Editing a helical minibinder against a Bacillaceae methionine aminopeptidase

The target was a methionine aminopeptidase from Bacillaceae, possibly just one domain of it. Its site combined a largely hydrophobic helical face with loops rich in aromatic residues. All structures and binding effects here were computed rather than measured, and they could be mistaken.

Target sequence: MGLLQSFQDWLAAREENRIAGMRAVDKCPDCFGRGFNAFHANEYVYYTNSLECPGCSGSGLYSAWEENRQF

Starting binder, 92 residues: PSRREIIEVLTYAILQLEITERRIRITTRLLNRLLNRARNQSRSHSAAARRRTRLMIENAQDQLIYLRDQERAIMEVIEMIIILLAHAPNND

Here is the predicted structure of the unmutated complex.
């Protein structure tokens, strides 16, 4: 196993551990449980409707994220 | 390992560090906006809206803890790769 592959495997393992941690607390891995994109401008409309996280459909939940990946 | 292999992994690790640092900046901007929102939410806003803001703040703080640890871990590996490069044979 080459040096680059070893580093890539180490990163992948850290991401797998992160996702497992998110599953344990039912948080969407894509938005870290936020339910919305990082670049929000509007206080209420933007956070609730216009830039929801597509990975979890705005819920912030791991269960929604996992369900969405089936499609 | 050859010098070429070491330089290759160093280049990739630096790219990964840059990606992590960008995510930290984005999340920090979000956290600052959420903290400002929480400060501006008065008793005229619903309890549900205030709770939702508090949960978003907590999630952003947790995300930053993770991202800072990822940054630290990658930086430590980069330091080791630099040391390895300094001791690599010259005949790559």
């Amino acid at each position: 196993m080459g040096l680059l592959q070893s580093f890539q495997d180490w990163l992948a393992a850290r991401e797998e551990n992160r996702i497992a941690g998110m599953r344990a607390v039912d948080k969407c891995p894509d938005c870290f449980g936020r339910g919305f994109n990082a670049f929000h401008a509007n206080e209420y409309v933007y956070y609730t409707n216009s830039l929801e996280c597509p990975g979890c459909s705005g819920s912030g939940l791991y269960s929604a994220w996992e369900e969405n990946r089936q499609f | 390992p050859s010098r070429r292999e070491i330089i290759e992994v160093l280049t990739y690790a630096i790219l990964q560090l840059e990606i992590t640092e960008r995510r930290i900046r984005i999340t920090t901007r979000l956290l600052n906006r959420l903290l400002n929102r929480a400060r501006n939410q008065s008793r005229s806003h619903s309890a549900a809206a205030r709770r939702r803001t508090r949960l978003m703040i907590e999630n952003a703080q947790d995300q930053l803890i993770y991202l800072r640890d990822q940054e630290r871990a990658i930086m430590e590996v980069i330091e080791m790769i630099i040391i390895l490069l300094a001791h690599a044979p010259n005949n790559d």

The binder began with its first helix against target L3, L4, F7, Q8 and L11, and its second against target W10, L11, R14, R18 and F32. Each variant was made from, and compared with, the best binder so far, which I call the reference.

V9N+L30F seemed to hurt predicted binding badly. Binder V9 had nestled against target L3, L4 and F7, while binder L30 only grazed target A38 and Y47. The variant had no reliable pose. A polar asparagine in that greasy patch is a plausible cause, but the two edits were not separated.

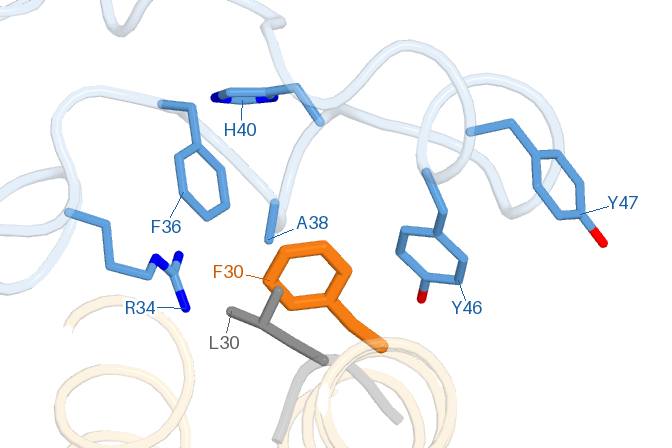
L30F near target A38, Y46 and Y47, with the old side chain gray, the new one orange and target residues blue. In every panel, a dashed line is a polar contact in that particular model; the text goes by what most predictions agree on, which may be fewer bonds.

Scoring N59V suggested better predicted binding, and it became the reference. On the second helix, asparagine had only brushed target F32 and R34, whereas valine packed against target C31, R34 and A38. Binder R52 also gained target F36. A compact hydrophobic side chain probably fitted this loop surface better.

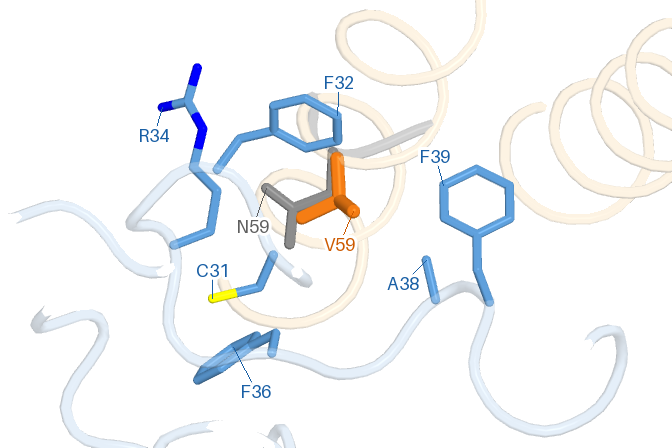
N59V near target C31, R34 and A38, with the old binder laid onto the new pose.

With D62N, predicted binding was greatly diminished. Binder D62 had touched target F32 and formed a salt bridge with target R34, and the neutral asparagine held neither. Binder R52 and L55 also lost target F36, so the charge may have helped seat this stretch of the second helix.

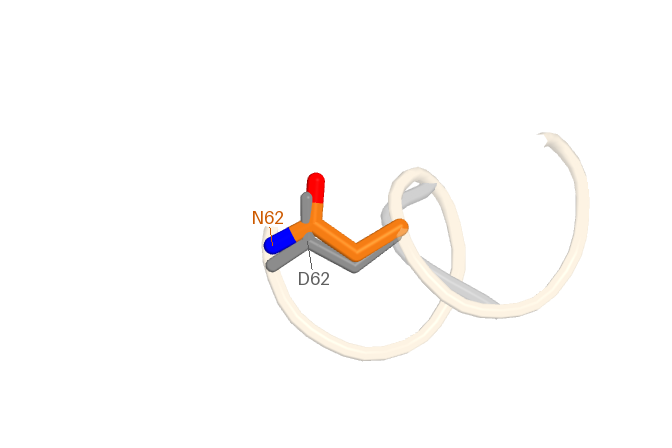
D62N, with the old binder laid onto the new pose and no target residue close enough to draw.

Changing the binder by Y12N+I26Q enhanced modelled binding, and both first-helix edits entered the reference. Tyrosine had covered target L4, F7 and Q8, while asparagine kept only L4. Position 26 had no stable contact either way. Elsewhere, binder L55 gained target R34 and binder V59 gained target F32, which may reflect better seating, though neither edit can take the credit alone.

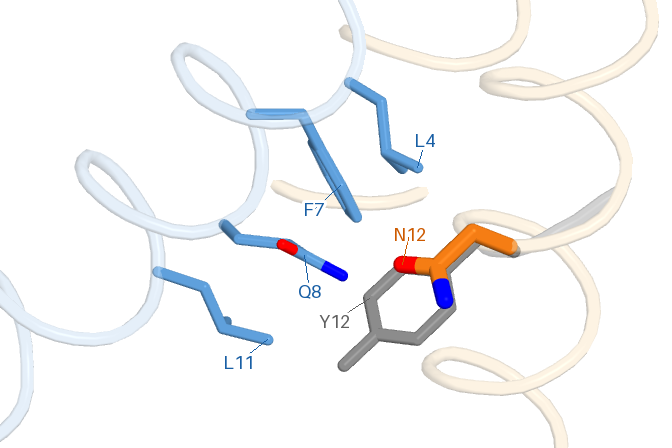
Y12N near target L4, F7, Q8 and L11.

My read on V59A+V77F was probably no real difference in predicted affinity, so the reference stayed. Alanine kept target F32 and R34 but lost C31. Farther along the second helix, phenylalanine kept target F7 but lost W10. The pose shifted, and new hydrogen bonds to target R14 and R34 may have offset the lost packing.

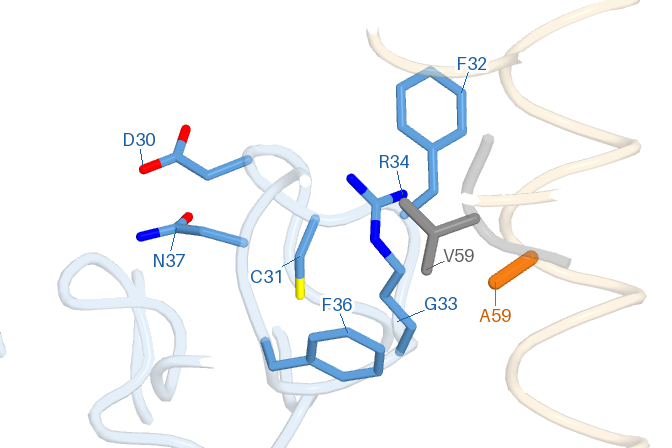
V59A near target C31, F32 and R34.

The computed verdict on E8H+A60I was strongly detrimental. Binder E8 had rested on target L4, which histidine hardly reached. Isoleucine gave position 60 a new contact with target A38, but binder L30 and M56 lost theirs with that residue. The added bulk may have displaced its neighbours.

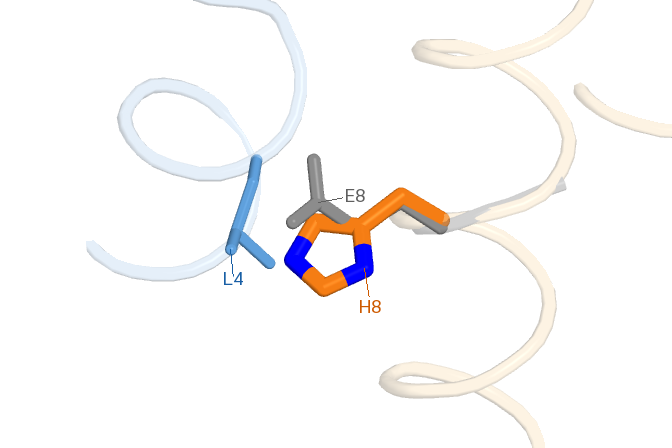
E8H beside target L4.

L55E+L84I appeared to damage predicted binding severely, leaving no trustworthy pose. Binder L55 had lain against target R34 and F36, while binder L84 only skimmed target L3. Glutamate near arginine might look attractive, but I suspect it was a poor substitute for leucine's nonpolar packing.

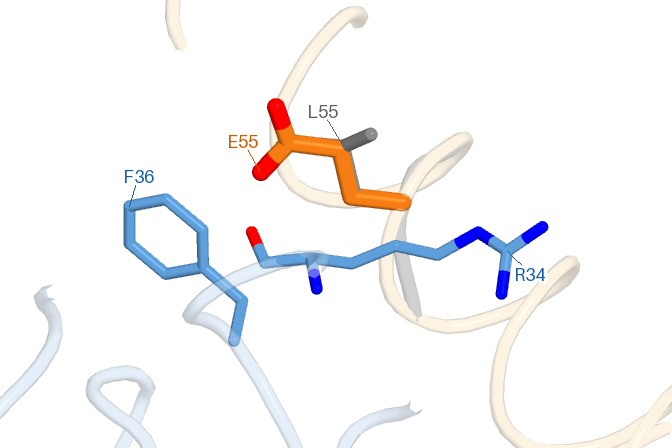
L55E near target R34 and F36, with the variant laid onto the earlier design's pose.

Scoring R51F+R52M pointed to poorer predicted binding. Position 51 lost its faint touch on target F36, while methionine at 52 retained arginine's contacts with target F36 and L51. Those small changes explain little, although nearby binder L55, M56 and V59 each lost some packing.

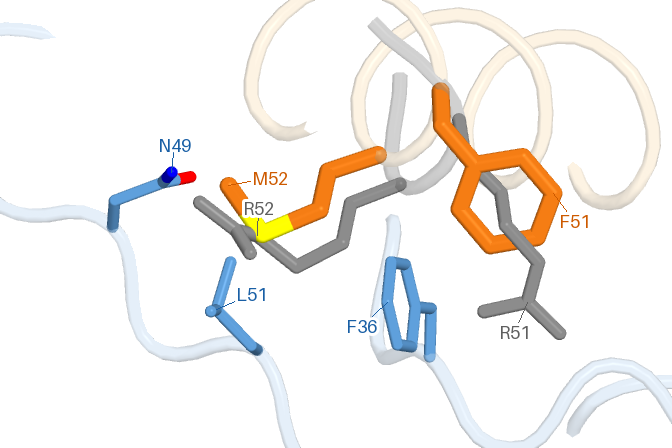
R51F+R52M near target F36, N49 and L51.

In the D62W variant, modelled binding was sharply diminished. Tryptophan preserved the contact with target F32 but gave up the salt bridge to target R34. Extra aromatic surface apparently could not replace the charge in this setting.

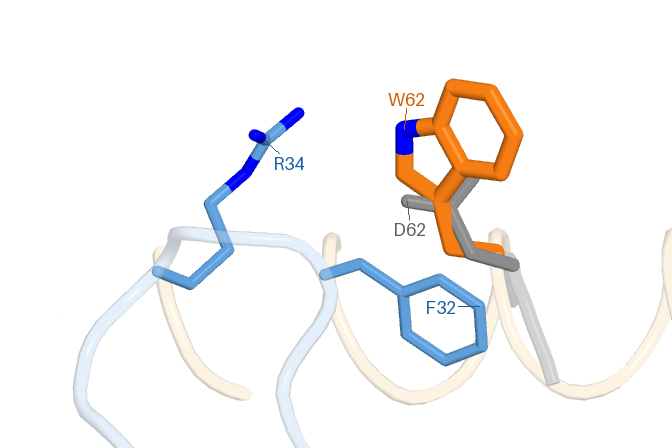
D62W beside target F32 and R34.

The E5D edit had no net effect on predicted binding and was not kept. Both acids, near the start of the first helix, only grazed target L3, so shortening the side chain probably disturbed little.

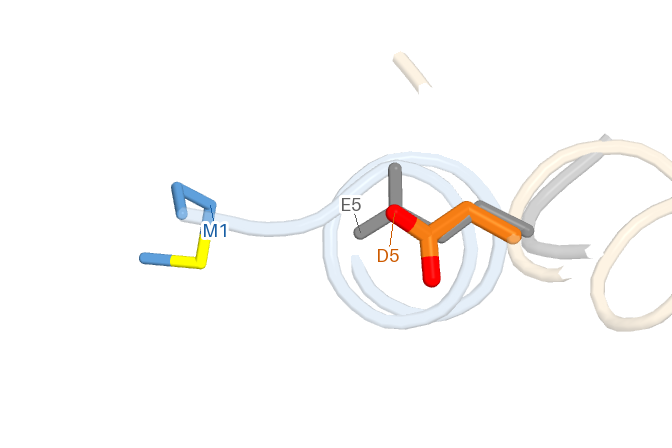
E5D near target M1.

I read I6L as probably no real change in computed affinity, and the reference stood. Both isomers made only glancing contact with target L3. Binder E8 lost target L4 and binder I74 lost target W10, without an evident cost.

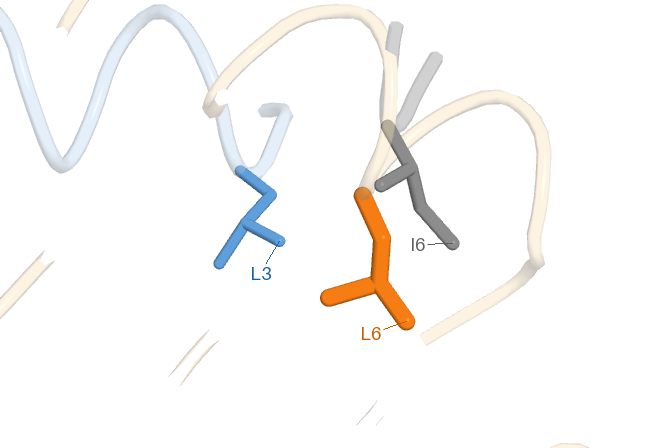
I6L beside target L3.

For E58Q+V59Q, the predicted verdict was highly detrimental. Binder E58 had formed a salt bridge with target R34, and binder V59 had sat against target C31, F32 and R34. No dependable pose emerged. Removing the charge, putting a longer polar group in valine's place, or both could have been responsible.

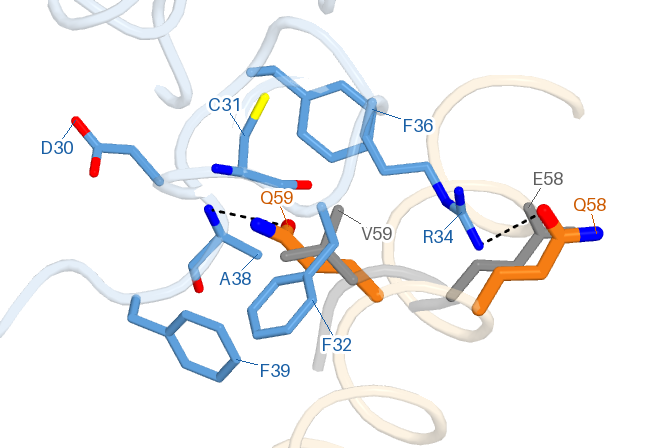
E58Q+V59Q near target C31, F32 and R34.

Q26I+Q63W seemed not to matter for predicted binding and was set aside. Restoring isoleucine at 26 made no lasting contact. Tryptophan kept glutamine's contacts with target F32 and F39, added target R18 and D30, and hydrogen bonded to the D30 backbone. However, binder L55, M56 and V59 each lost some packing, perhaps cancelling the gain.

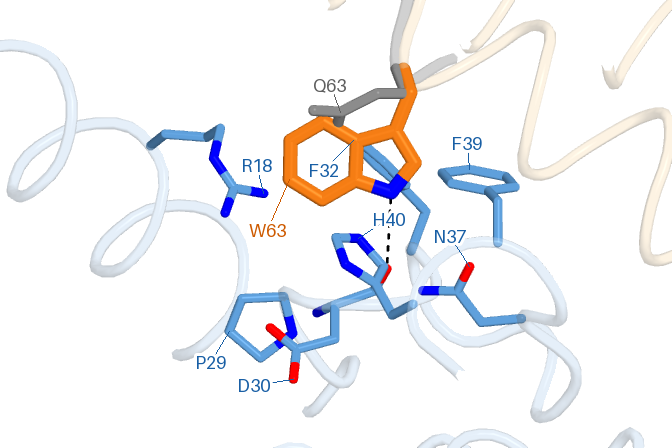
Q63W near target R18, D30, F32 and F39.

Scoring Y66S suggested weaker modelled binding. On the second helix, tyrosine had hydrogen bonded to target E15 and leaned on target R18, while serine touched only target F32. Serine also carries a hydroxyl, but presumably lacked the ring's reach and surface.

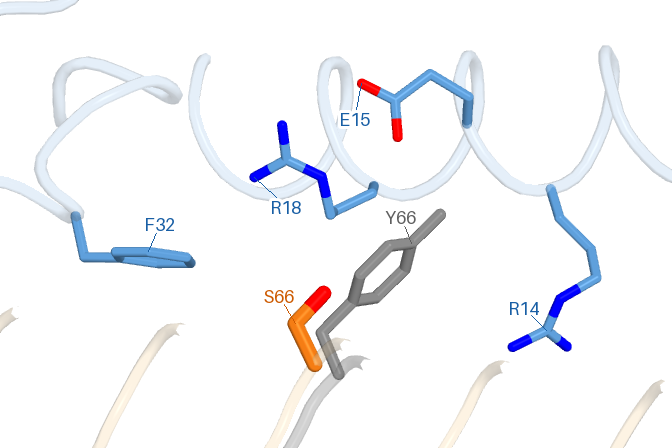
Y66S near target R14, E15, R18 and F32.

With N12L+L55M, predicted binding fell steeply. Leucine at 12 extended from target L4 to F7 and Q8, much like the original tyrosine. Methionine kept target F36 but lost R34, and binder V59 lost target C31. Either edit could be to blame, but broader contact at 12 again belonged to the less favored design.

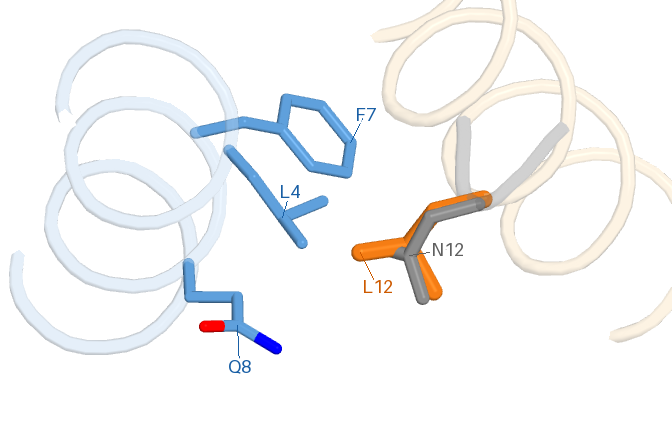
N12L near target L4, F7 and Q8.

Combining D62N+Q63W enhanced predicted binding and gave a new reference. Asparagine lost the salt bridge to target R34 but this time stayed on target F32. Tryptophan again spanned target R18, D30, F32 and F39 and bonded to the D30 backbone. D62N alone had fared very poorly on an earlier reference, and Q63W had made no difference alongside Q26I. Perhaps the tryptophan anchored the loop and made the charge dispensable, although the differing backgrounds leave that uncertain.

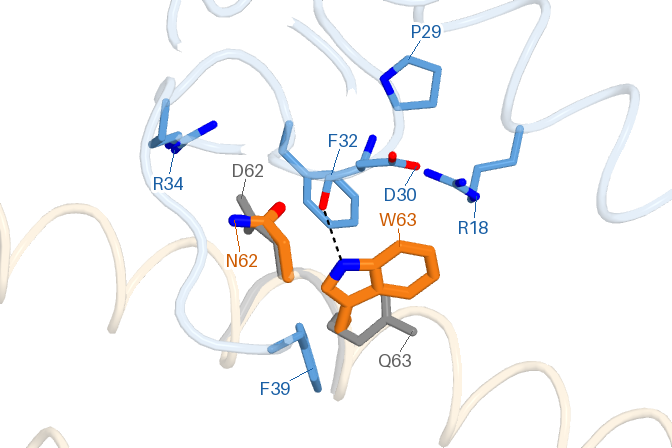
D62N+Q63W near target R18, D30, F32, R34 and F39.

My take on E21Q was probably no real difference in expected affinity, and it was not carried forward. Neither side chain at this first-helix position made sustained contact with the target.

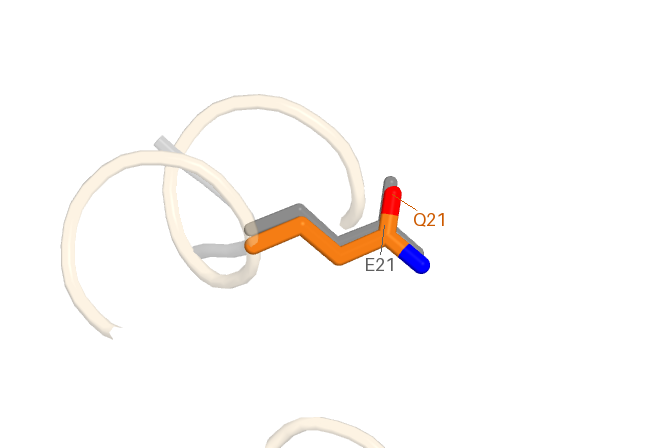
E21Q, with no target residue close enough to draw.

The best design overall carried Y12N+I26Q+N59V+D62N+Q63W. It was predicted to bind far better than the start, with a confidently modelled interface.

Final binder: PSRREIIEVLTNAILQLEITERRIRQTTRLLNRLLNRARNQSRSHSAAARRRTRLMIEVAQNWLIYLRDQERAIMEVIEMIIILLAHAPNND

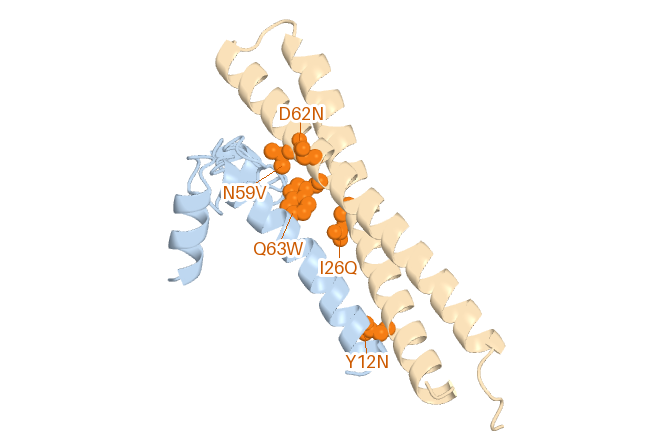
The final complex, with the target pale blue, the binder pale orange and side chains that differ from the start as orange spheres.

Against the target's helical face, the predictions favored a binder that kept hydrophobic V9, A13, A73, I74 and V77 over target L3, L4, F7, W10 and L11, though most of those binder positions were never varied. Beside that patch, binder D69 paired with target R14, and binder Y66 reached target E15 and R18. At the loops, the favored binder had leucine at 55, a compact hydrophobic residue at 59, an acid at 58 facing target R34, and tryptophan at 63 together with asparagine at 62.

The predictions argued against shrinking binder Y66 to serine, or removing the charge at 62 without the neighbouring tryptophan. On the weaker evidence of paired edits, they also disfavored polar replacements at binder positions 9, 55 and 59 and extra bulk at 60, and preferred asparagine to larger, more hydrophobic residues at 12. Added contacts at one position were a poor guide unless the rest of the interface was considered too.